# Substitutions in a minibinder against a putative pre-16S rRNA nuclease

The target is a putative pre-16S rRNA nuclease from Pseudomonadota.

Target sequence: MLLAFDFGYQRIGVATGNLLTGTATPLGAMESAGEPPWNLLDRSIEEWRPGRLLVGIPGGAGAADVATGARDFAAALKRRYGLPVVTTDEQLTSRAAESRLREARASGQMTRRVNKGDIDSHAACIIAEQWMGGPA

Starting binder sequence: SEIERLKKEFLKKFKGDEPISEVARAAKRIFKRLARIKDPELRRQAMELKLEIDKYLFERARRQ

In silico complex, binder last:
């Protein structure tokens, strides 16, 4: 099993990925205050005991700052937990997959009050499903 | 309810002597049915069941 993260400086979306079924499930978002929320992350690692972590690296124009933060987050995860960590820029080579991720992040604005945790972690689900070889 | 019926269906397969790959295939069918639930209140329960099934599969796979 795996955990996938959609990194942001204010919030990190989290999802599980089930390699046996090829499906992801949203776990909600973690608030971060300029540094990784290590207490929340530790609890998720202990609860799910993942064999691999995934970190989404946002693409496109104007995302360079967040992309740097996402890569730093991935390195910090590897250092703290000693687990394999994969970034999306290493695995997502398809324009269709990037478009799906961009659309999922944008769609969170449309229903922000109803399923706040689900919306904030929908992108993390796409990251997990894409890595597991699910539909583009 | 449909959600409780689907949970019982999964637990029957999990308790059987079937390979983990067959139990995972049954879970996929259950997940497809859970995805069809439109009622917002029941969707939360469907998500919770999906996580429970995932935990059963993770635990069984870890014991191998």
């Amino acid at each position: 099993m795996l955990l996938a993260f959609d990194f942001g400086y204010q919030r990190i979306g989290v999802a599980t990925g089930n390699l046996l079924t090829g499906t992801a499930t949203p776990l909600g978002a973690m608030e971060s205050a300029g540094e990784p929320p290590w207490n929340l992350l530790d609890r998720s690692i202990e609860e799910w005991r993942p064999g691999r972590l995934l970190v989404g690296i946002p693409g496109g124009a104007g995302a360079a700052d967040v992309a740097t933060g996402a890569r730093d987050f991935a390195a910090a995860l590897k250092r703290r937990y000693g687990l394999p960590v994969v970034t999306t820029d290493e695995q997502l080579t398809s324009r269709a997959a990037e478009s799906r991720l961009r659309e999922a992040r944008a769609s969170g604005q449309m229903t922000r009050r109803v399923n706040k945790g689900d919306i904030d972690s929908h992108a993390a689900c796409i990251i997990a499903e894409q890595w597991m070889g699910g539909p583009a | 309810s449909e959600i409780e019926r689907l949970k019982k269906e999964f637990l029957k397969k999990f308790k059987g002597d079937e390979p983990i790959s067959e139990v995972a295939r049954a879970a996929k069918r259950i997940f497809k049915r859970l995805a069809r639930i439109k009622d917002p209140e029941l969707r939360r329960q469907a998500m919770e069941l999906k996580l429970e099934i995932d935990k059963y599969l993770f635990e069984r796979a870890r014991r191998q």

All structures and binding effects here are model predictions, so experiments might show something different.

## Step 1

The substitutions M47→I, D54→L and R62→H are predicted to be deleterious, so the starting design remains the parent, the best design so far. All lie in binder helix 3. In the parent, M47 rests on target T25 and P26, D54 hydrogen-bonds to target N18 and T25, and R62 lies against the like-charged target R49. The variant cannot be placed reliably, so its contacts are unknown. Leucine cannot make aspartate's side-chain hydrogen bonds, which may contribute.

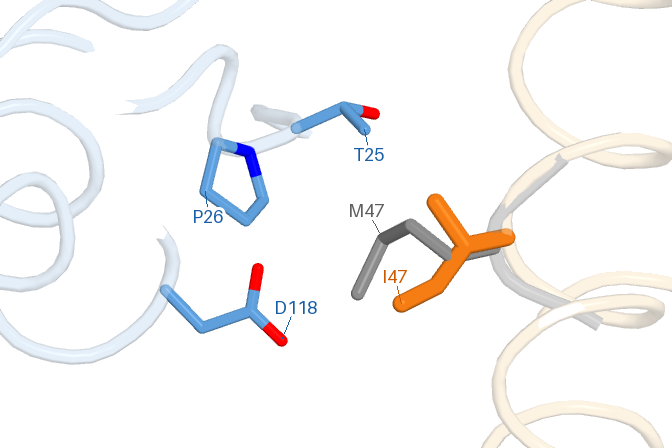
M47→I near target T25, P26 and D118, with the old side chain gray, the new one orange and target residues blue. Dashes in these pictures mark polar contacts in a single prediction; a bond that most other predictions lack is treated as absent in the text.

## Step 2

With M47→I, K50→Y and L51→M, the design ranks lower and is set aside. Binder K50 hydrogen-bonds to target T23, T25 and the backbone of target A24, while binder L51 lies over target T25, L27 and W48. No dependable binding mode emerges for the variant. A rigid tyrosine ring is probably a poor replacement for a flexible amine among those strand oxygens.

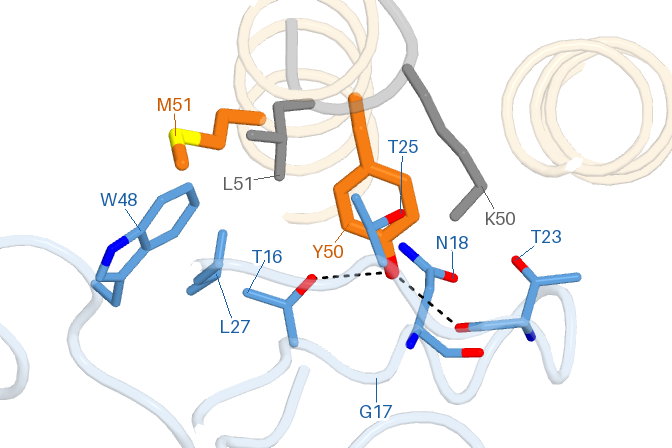
K50→Y and L51→M beside target T23, T25, L27 and W48.

## Step 3

K50→E, L57→E and R62→L are together computed to be unfavorable, and the parent stands. Glutamate cannot donate the hydrogen bonds of binder K50, and at position 57 it puts a charge where leucine touches the hydrophobic target L20. Either could outweigh any relief from removing the arginine beside target R49, but the variant's placement is too uncertain to tell.

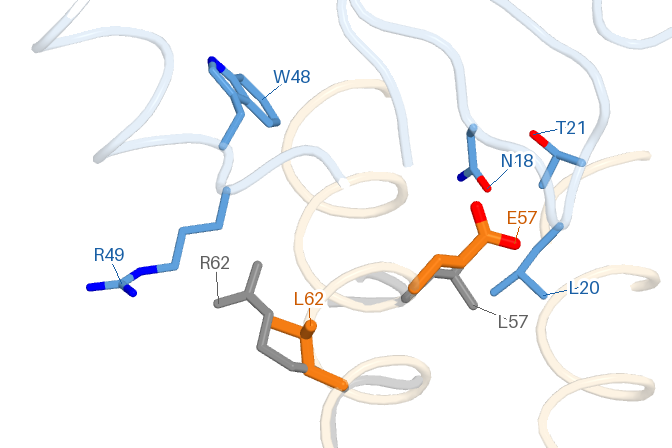
R62→L and L57→E near target L20, T21 and R49.

## Step 4

With L51→K, F58→N and A61→K, the modelled interface improves, and this variant becomes the parent. Binder K51 covers target T25, L27 and W48 just as leucine did, since lysine's long hydrocarbon stem can serve as a packing surface. Binder N58 gives up phenylalanine's packing against target N18 and W48, keeps the contact with target M1, and adds a hydrogen bond to the W48 backbone. Binder K61 lies against target L20, which alanine only grazed. Both new contacts could help, though their effects cannot be separated.

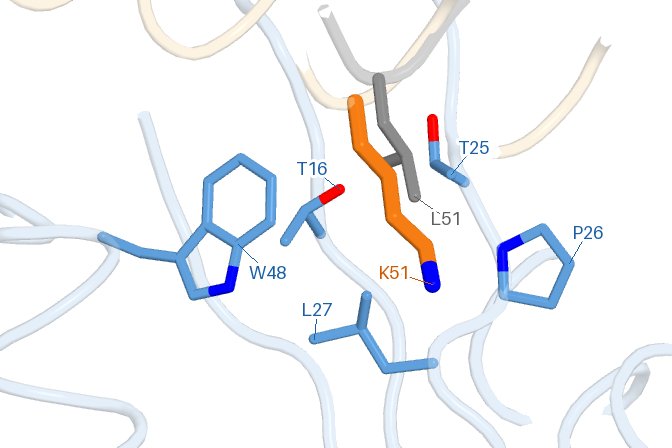
L51→K beside target T25, L27 and W48.

## Step 5

F14→L and R62→L are predicted to be strongly beneficial, and both are carried forward. Binder L62 packs against target R49 without arginine's competing positive charge. Binder N58 also gains a hydrogen bond to the R49 backbone, while binder L57 loses its packing on target L20.

Relief of charge repulsion is a plausible explanation. However, position 14 in helix 1, which has no persistent target contact before or after, could act through the binder's fold. R62→L also appears in step 3, a reminder that a losing combination does not condemn each of its members.

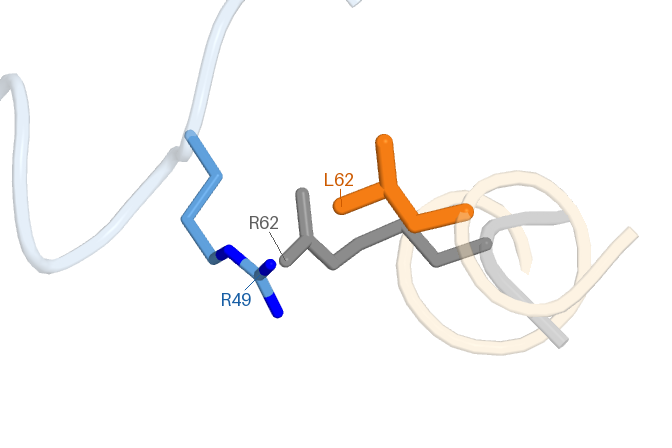
R62→L beside target R49.

## Step 6

The combination I20→R, F31→K and K51→P ranks far lower and is discarded. Binder I20 and F31, in helix 2, lie against the target loop residues L20 and T21, respectively, and both become charged. Proline removes the stem that binder K51 lays over target T25 and W48, and it tends to kink a helix. Any of these could explain why no convincing complex is found.

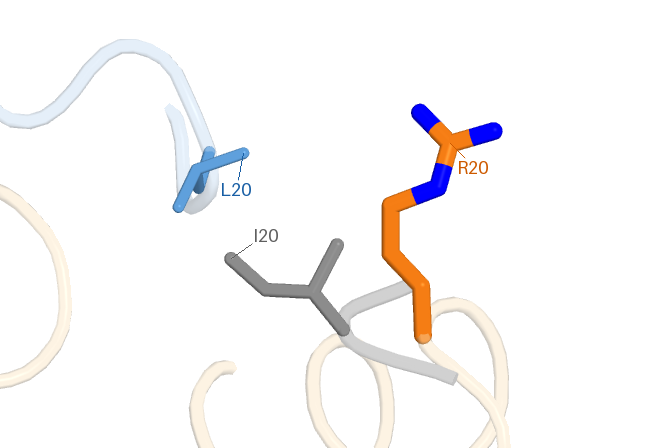
I20→R beside target L20.

## Step 7

Under A27→P, N58→F and K61→R, the modelled interface deteriorates sharply, leaving the parent in place and the variant without a reliable position. Phenylalanine cannot reproduce the hydrogen bonds from binder N58 to the backbone of target W48 and R49, although the starting design accommodates it. Proline may be more damaging, since it interrupts helix 2 where alanine skims target T21. Arginine is a milder change for binder K61, which rests on target L20.

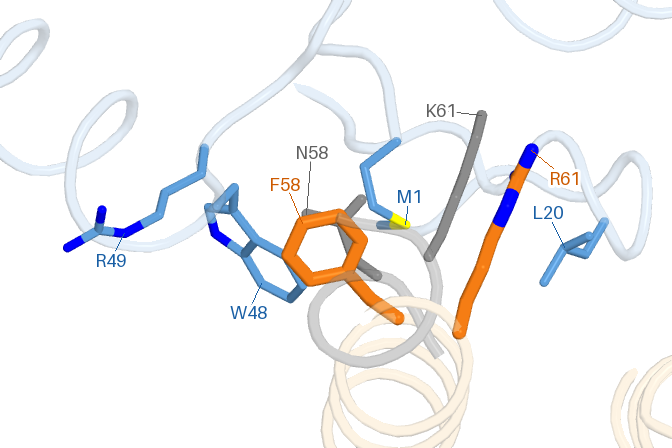
N58→F and K61→R near target M1, L20, W48 and R49.

## Step 8

F31→W, K55→E and L62→E are computed to be highly unfavorable and are not kept. Binder K55 forms a salt bridge with target E47 and packs against target W48, so glutamate would turn attraction into repulsion. Tryptophan adds bulk beside target T21. An acid at binder position 62 might be expected to pair with target R49, but the prediction gives no trustworthy arrangement in which to check.

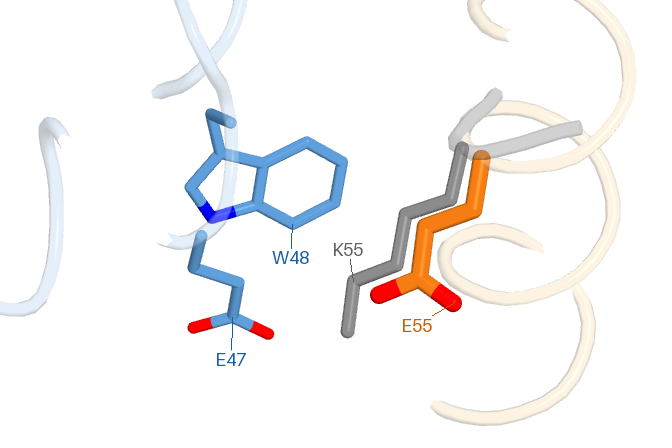
K55→E beside target E47 and W48.

## Step 9

The variant carrying M47→L, K50→L and D54→Y is far inferior by the score, and the parent is retained. Binder M47 only packs against target T25, but binder K50 hydrogen-bonds to the target strand at T23, A24 and T25, and binder D54 to target N18. The variant is not docked with confidence, plausibly because leucine and a bulky aromatic ring disrupt this polar cluster.

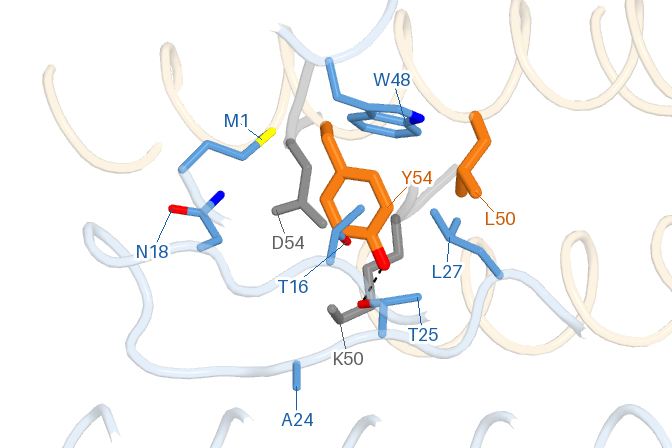
D54→Y and K50→L near target M1, N18, A24 and T25.

## Step 10

K13→R, K28→R and E59→D are predicted to be beneficial, and the variant becomes the parent. Binder R28 keeps lysine's packing on target T21 and adds a hydrogen bond to the backbone of target L20, a role suited to its long, donor-rich side chain. Binder D59 forms a salt bridge with target R49, whereas glutamate had no lasting contact. Position 13 makes no regular target contact in either form. Each substitution preserves charge, so the gain probably reflects better geometry at position 28, 59 or both.

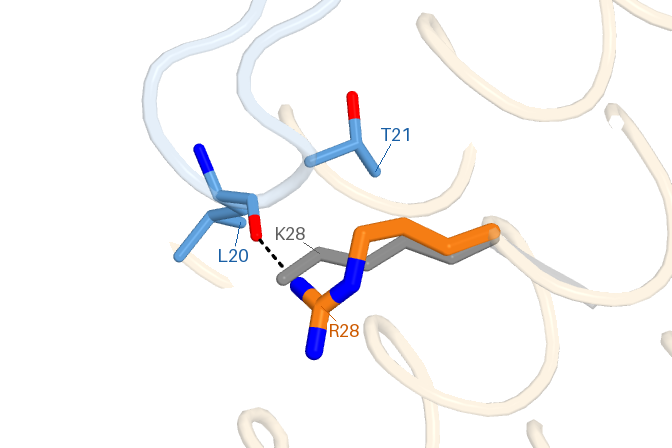
K28→R beside target L20 and T21.

## Step 11

With K50→R, K51→E and D54→Q, the design ranks far lower and is dropped. Arginine keeps the charge of binder K50 but presents differently shaped donors to target T23, A24 and T25. Glutamine lengthens and neutralizes the partner of target N18, and glutamate puts a shorter, acidic side chain over target L27 and W48. With no credible complex to inspect, the loss cannot be assigned among them.

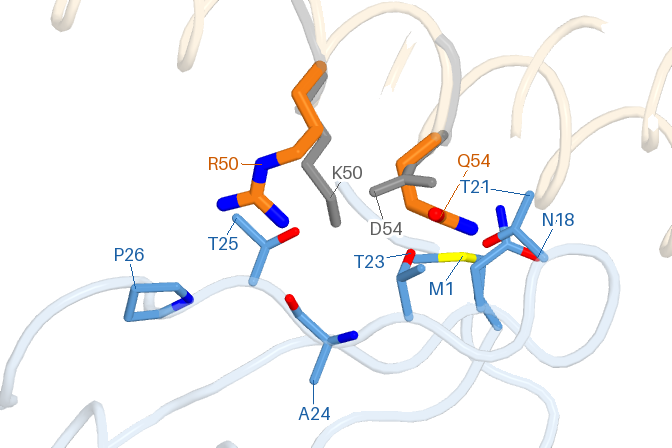
D54→Q and K50→R near target N18, T23, A24 and T25.

## Step 12

A24→G and L57→A are predicted to be strongly deleterious, so the parent is unchanged. Binder A24 packs against target L20, while binder L57 only brushes target N18, L20 and T21. Such modest contacts do not readily explain the loss of a well-defined binding mode. Glycine's poor helix propensity, or a cavity left by the leucine, may weaken the binder's fold.

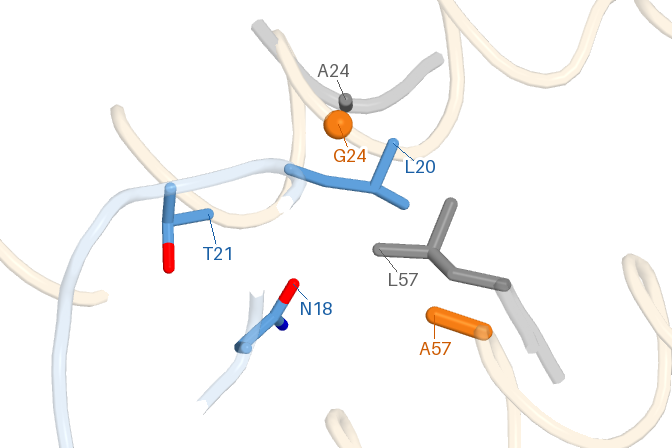
A24→G and L57→A near target N18, L20 and T21.

## Step 13

After R28→S, K51→L and D59→W, the modelled interface deteriorates greatly, and the variant is rejected. Here its contacts can be read. Binder S28 loses the hydrogen bond to target L20 and scarcely reaches target T21. Binder W59 loses the salt bridge to target R49, and binder N58 loses its bond to the R49 backbone. Binder L51 covers the same target T25, L27 and W48 as lysine, so the lost polar contacts are the likelier cause.

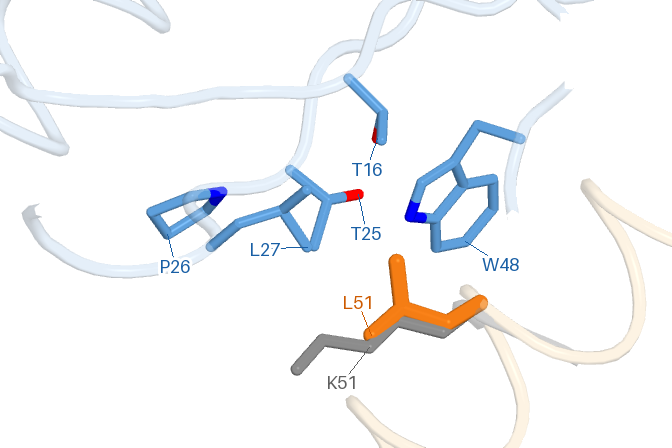
K51→L beside target T25, L27 and W48.

## Step 14

A35→N and D54→L are computed to be very unfavorable, and neither is adopted. Binder A35, in helix 2, makes only glancing contact with target Q109. Binder D54 sits against target M1 and N18 and hydrogen-bonds to the latter, which leucine cannot do. The variant's position is unresolved, as in step 1, strengthening the suspicion that this site needs aspartate.

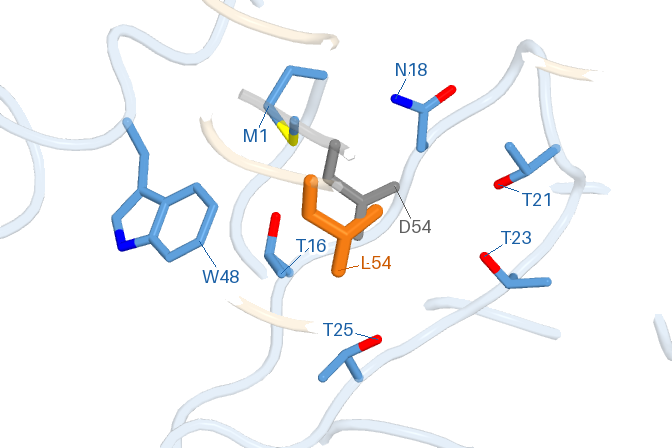
D54→L near target M1, N18 and T25.

## Step 15

The set R28→H, K55→R and D59→A is much inferior by the score and goes no further. Histidine may be too short to reach the backbone of target L20, and alanine cannot form a salt bridge with target R49. Arginine at binder position 55 could in principle still pair with target E47, but the modelled complex is too uncertain to show whether it does.

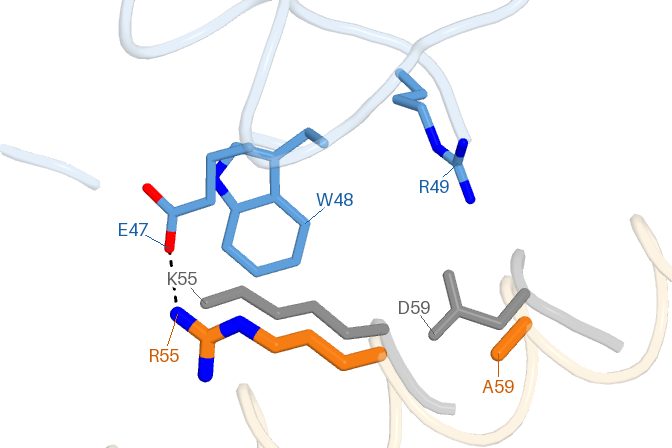
K55→R and D59→A near target E47, W48 and R49.

## Step 16

R28→F, R43→K and N58→M rank far below the parent, which is kept. The nonpolar replacements cannot donate the hydrogen bonds from binder R28 to the backbone of target L20, or from binder N58 to that of target W48 and R49. Lysine also shortens binder R43, which lies against target Q109. No reliable arrangement is found, perhaps because backbone anchors on both helices go at once.

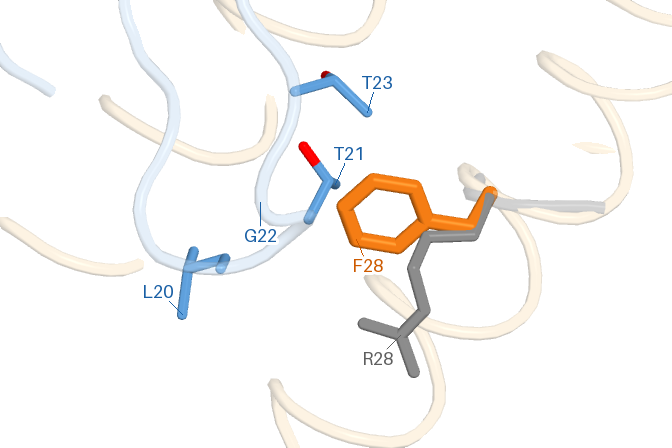
R28→F beside target L20, T21, G22 and T23.

## Step 17

D54→L, N58→Y and L62→Q are predicted to be severely deleterious, and the parent holds. These positions run along one face of binder helix 3, meeting target N18, M1 and R49. The variant has no secure placement. Plausibly, leucine forfeits the hydrogen bond to target N18, tyrosine is too large to copy asparagine's backbone bonds, and glutamine packs less well against target R49.

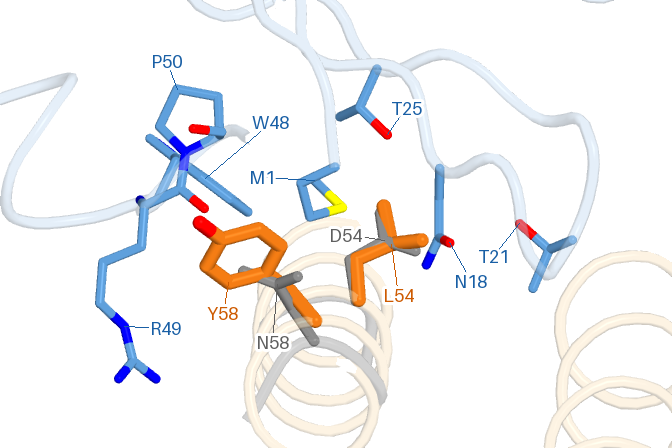
D54→L and N58→Y near target M1, N18, W48 and R49.

## Step 18

With R28→T, A35→H and N58→L, the design is computed to be far less favorable and is set aside. Leucine is close to asparagine in size but lacks the amide that bonds to the backbone of target W48 and R49. Threonine lacks arginine's reach toward target L20, and histidine adds bulk near target Q109. As in step 16, changing binder positions 28 and 58 together leaves the binding mode undefined.

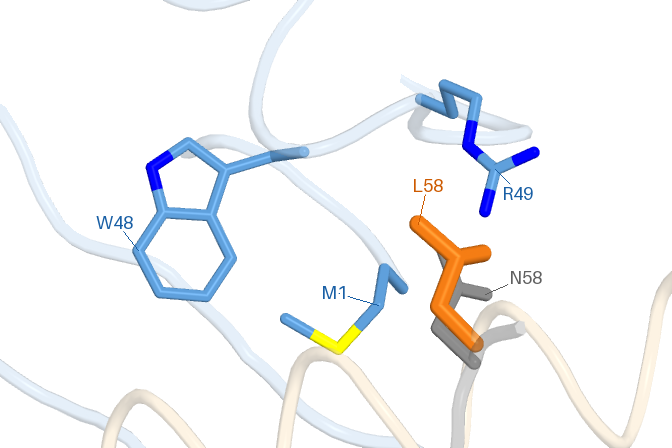
N58→L beside target M1, W48 and R49.

## Step 19

A27→V, R43→A and K50→V rank far lower, and the parent is retained. Valine cannot supply the hydrogen bonds of binder K50 to target T23, A24 and T25, and its branched side chain is a weak helix former at either position. Alanine trims away the side chain that meets target Q109. The variant cannot be positioned dependably, like every other that replaces binder K50.

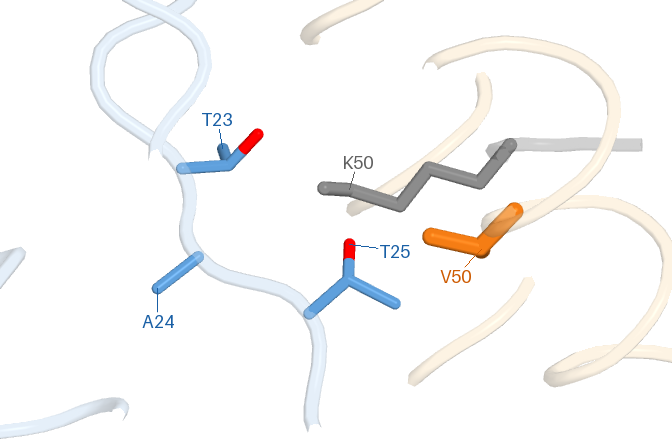
K50→V beside target T23, A24 and T25.

## What this target favors

The best design is the parent from step 10. It carries K13→R, F14→L, K28→R, L51→K, F58→N, E59→D, A61→K and R62→L, ranks far above the start, and has a confidently predicted interface.

Final binder sequence: SEIERLKKEFLKRLKGDEPISEVARAARRIFKRLARIKDPELRRQAMELKKEIDKYLNDRKLRQ

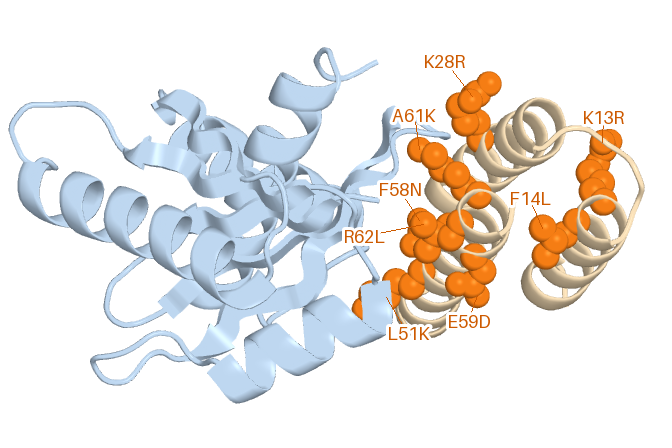
The final complex, with the target pale blue, the binder pale orange and side chains that differ from the start as orange spheres.

Every step changes several residues, so these preferences are inferences. The predictions favor a polar center on binder helix 3: lysine at 50 bonding to target T23, A24 and T25, aspartate at 54 for target N18, and a small amide at 58 for the backbone of target W48 and R49. Around it they favor complementary charges, with lysine at 55 facing target E47 and aspartate at 59 facing target R49, whose side chain also suits a neutral leucine at 62.

Packing comes from binder position 51, where lysine or leucine covers target T25, L27 and W48, and from binder I20, A24, F31 and K61 around the target's L20–T21 loop. A long hydrogen-bond donor at 28, best filled here by arginine, reaches that loop's backbone. Binder P40 and R43 add contacts with target T111 and Q109.

The predictions disfavor variants that trade the hydrogen-bonding side chains for hydrophobic ones, set like charges against target E47 or R49, or put proline or glycine within the contacting helices.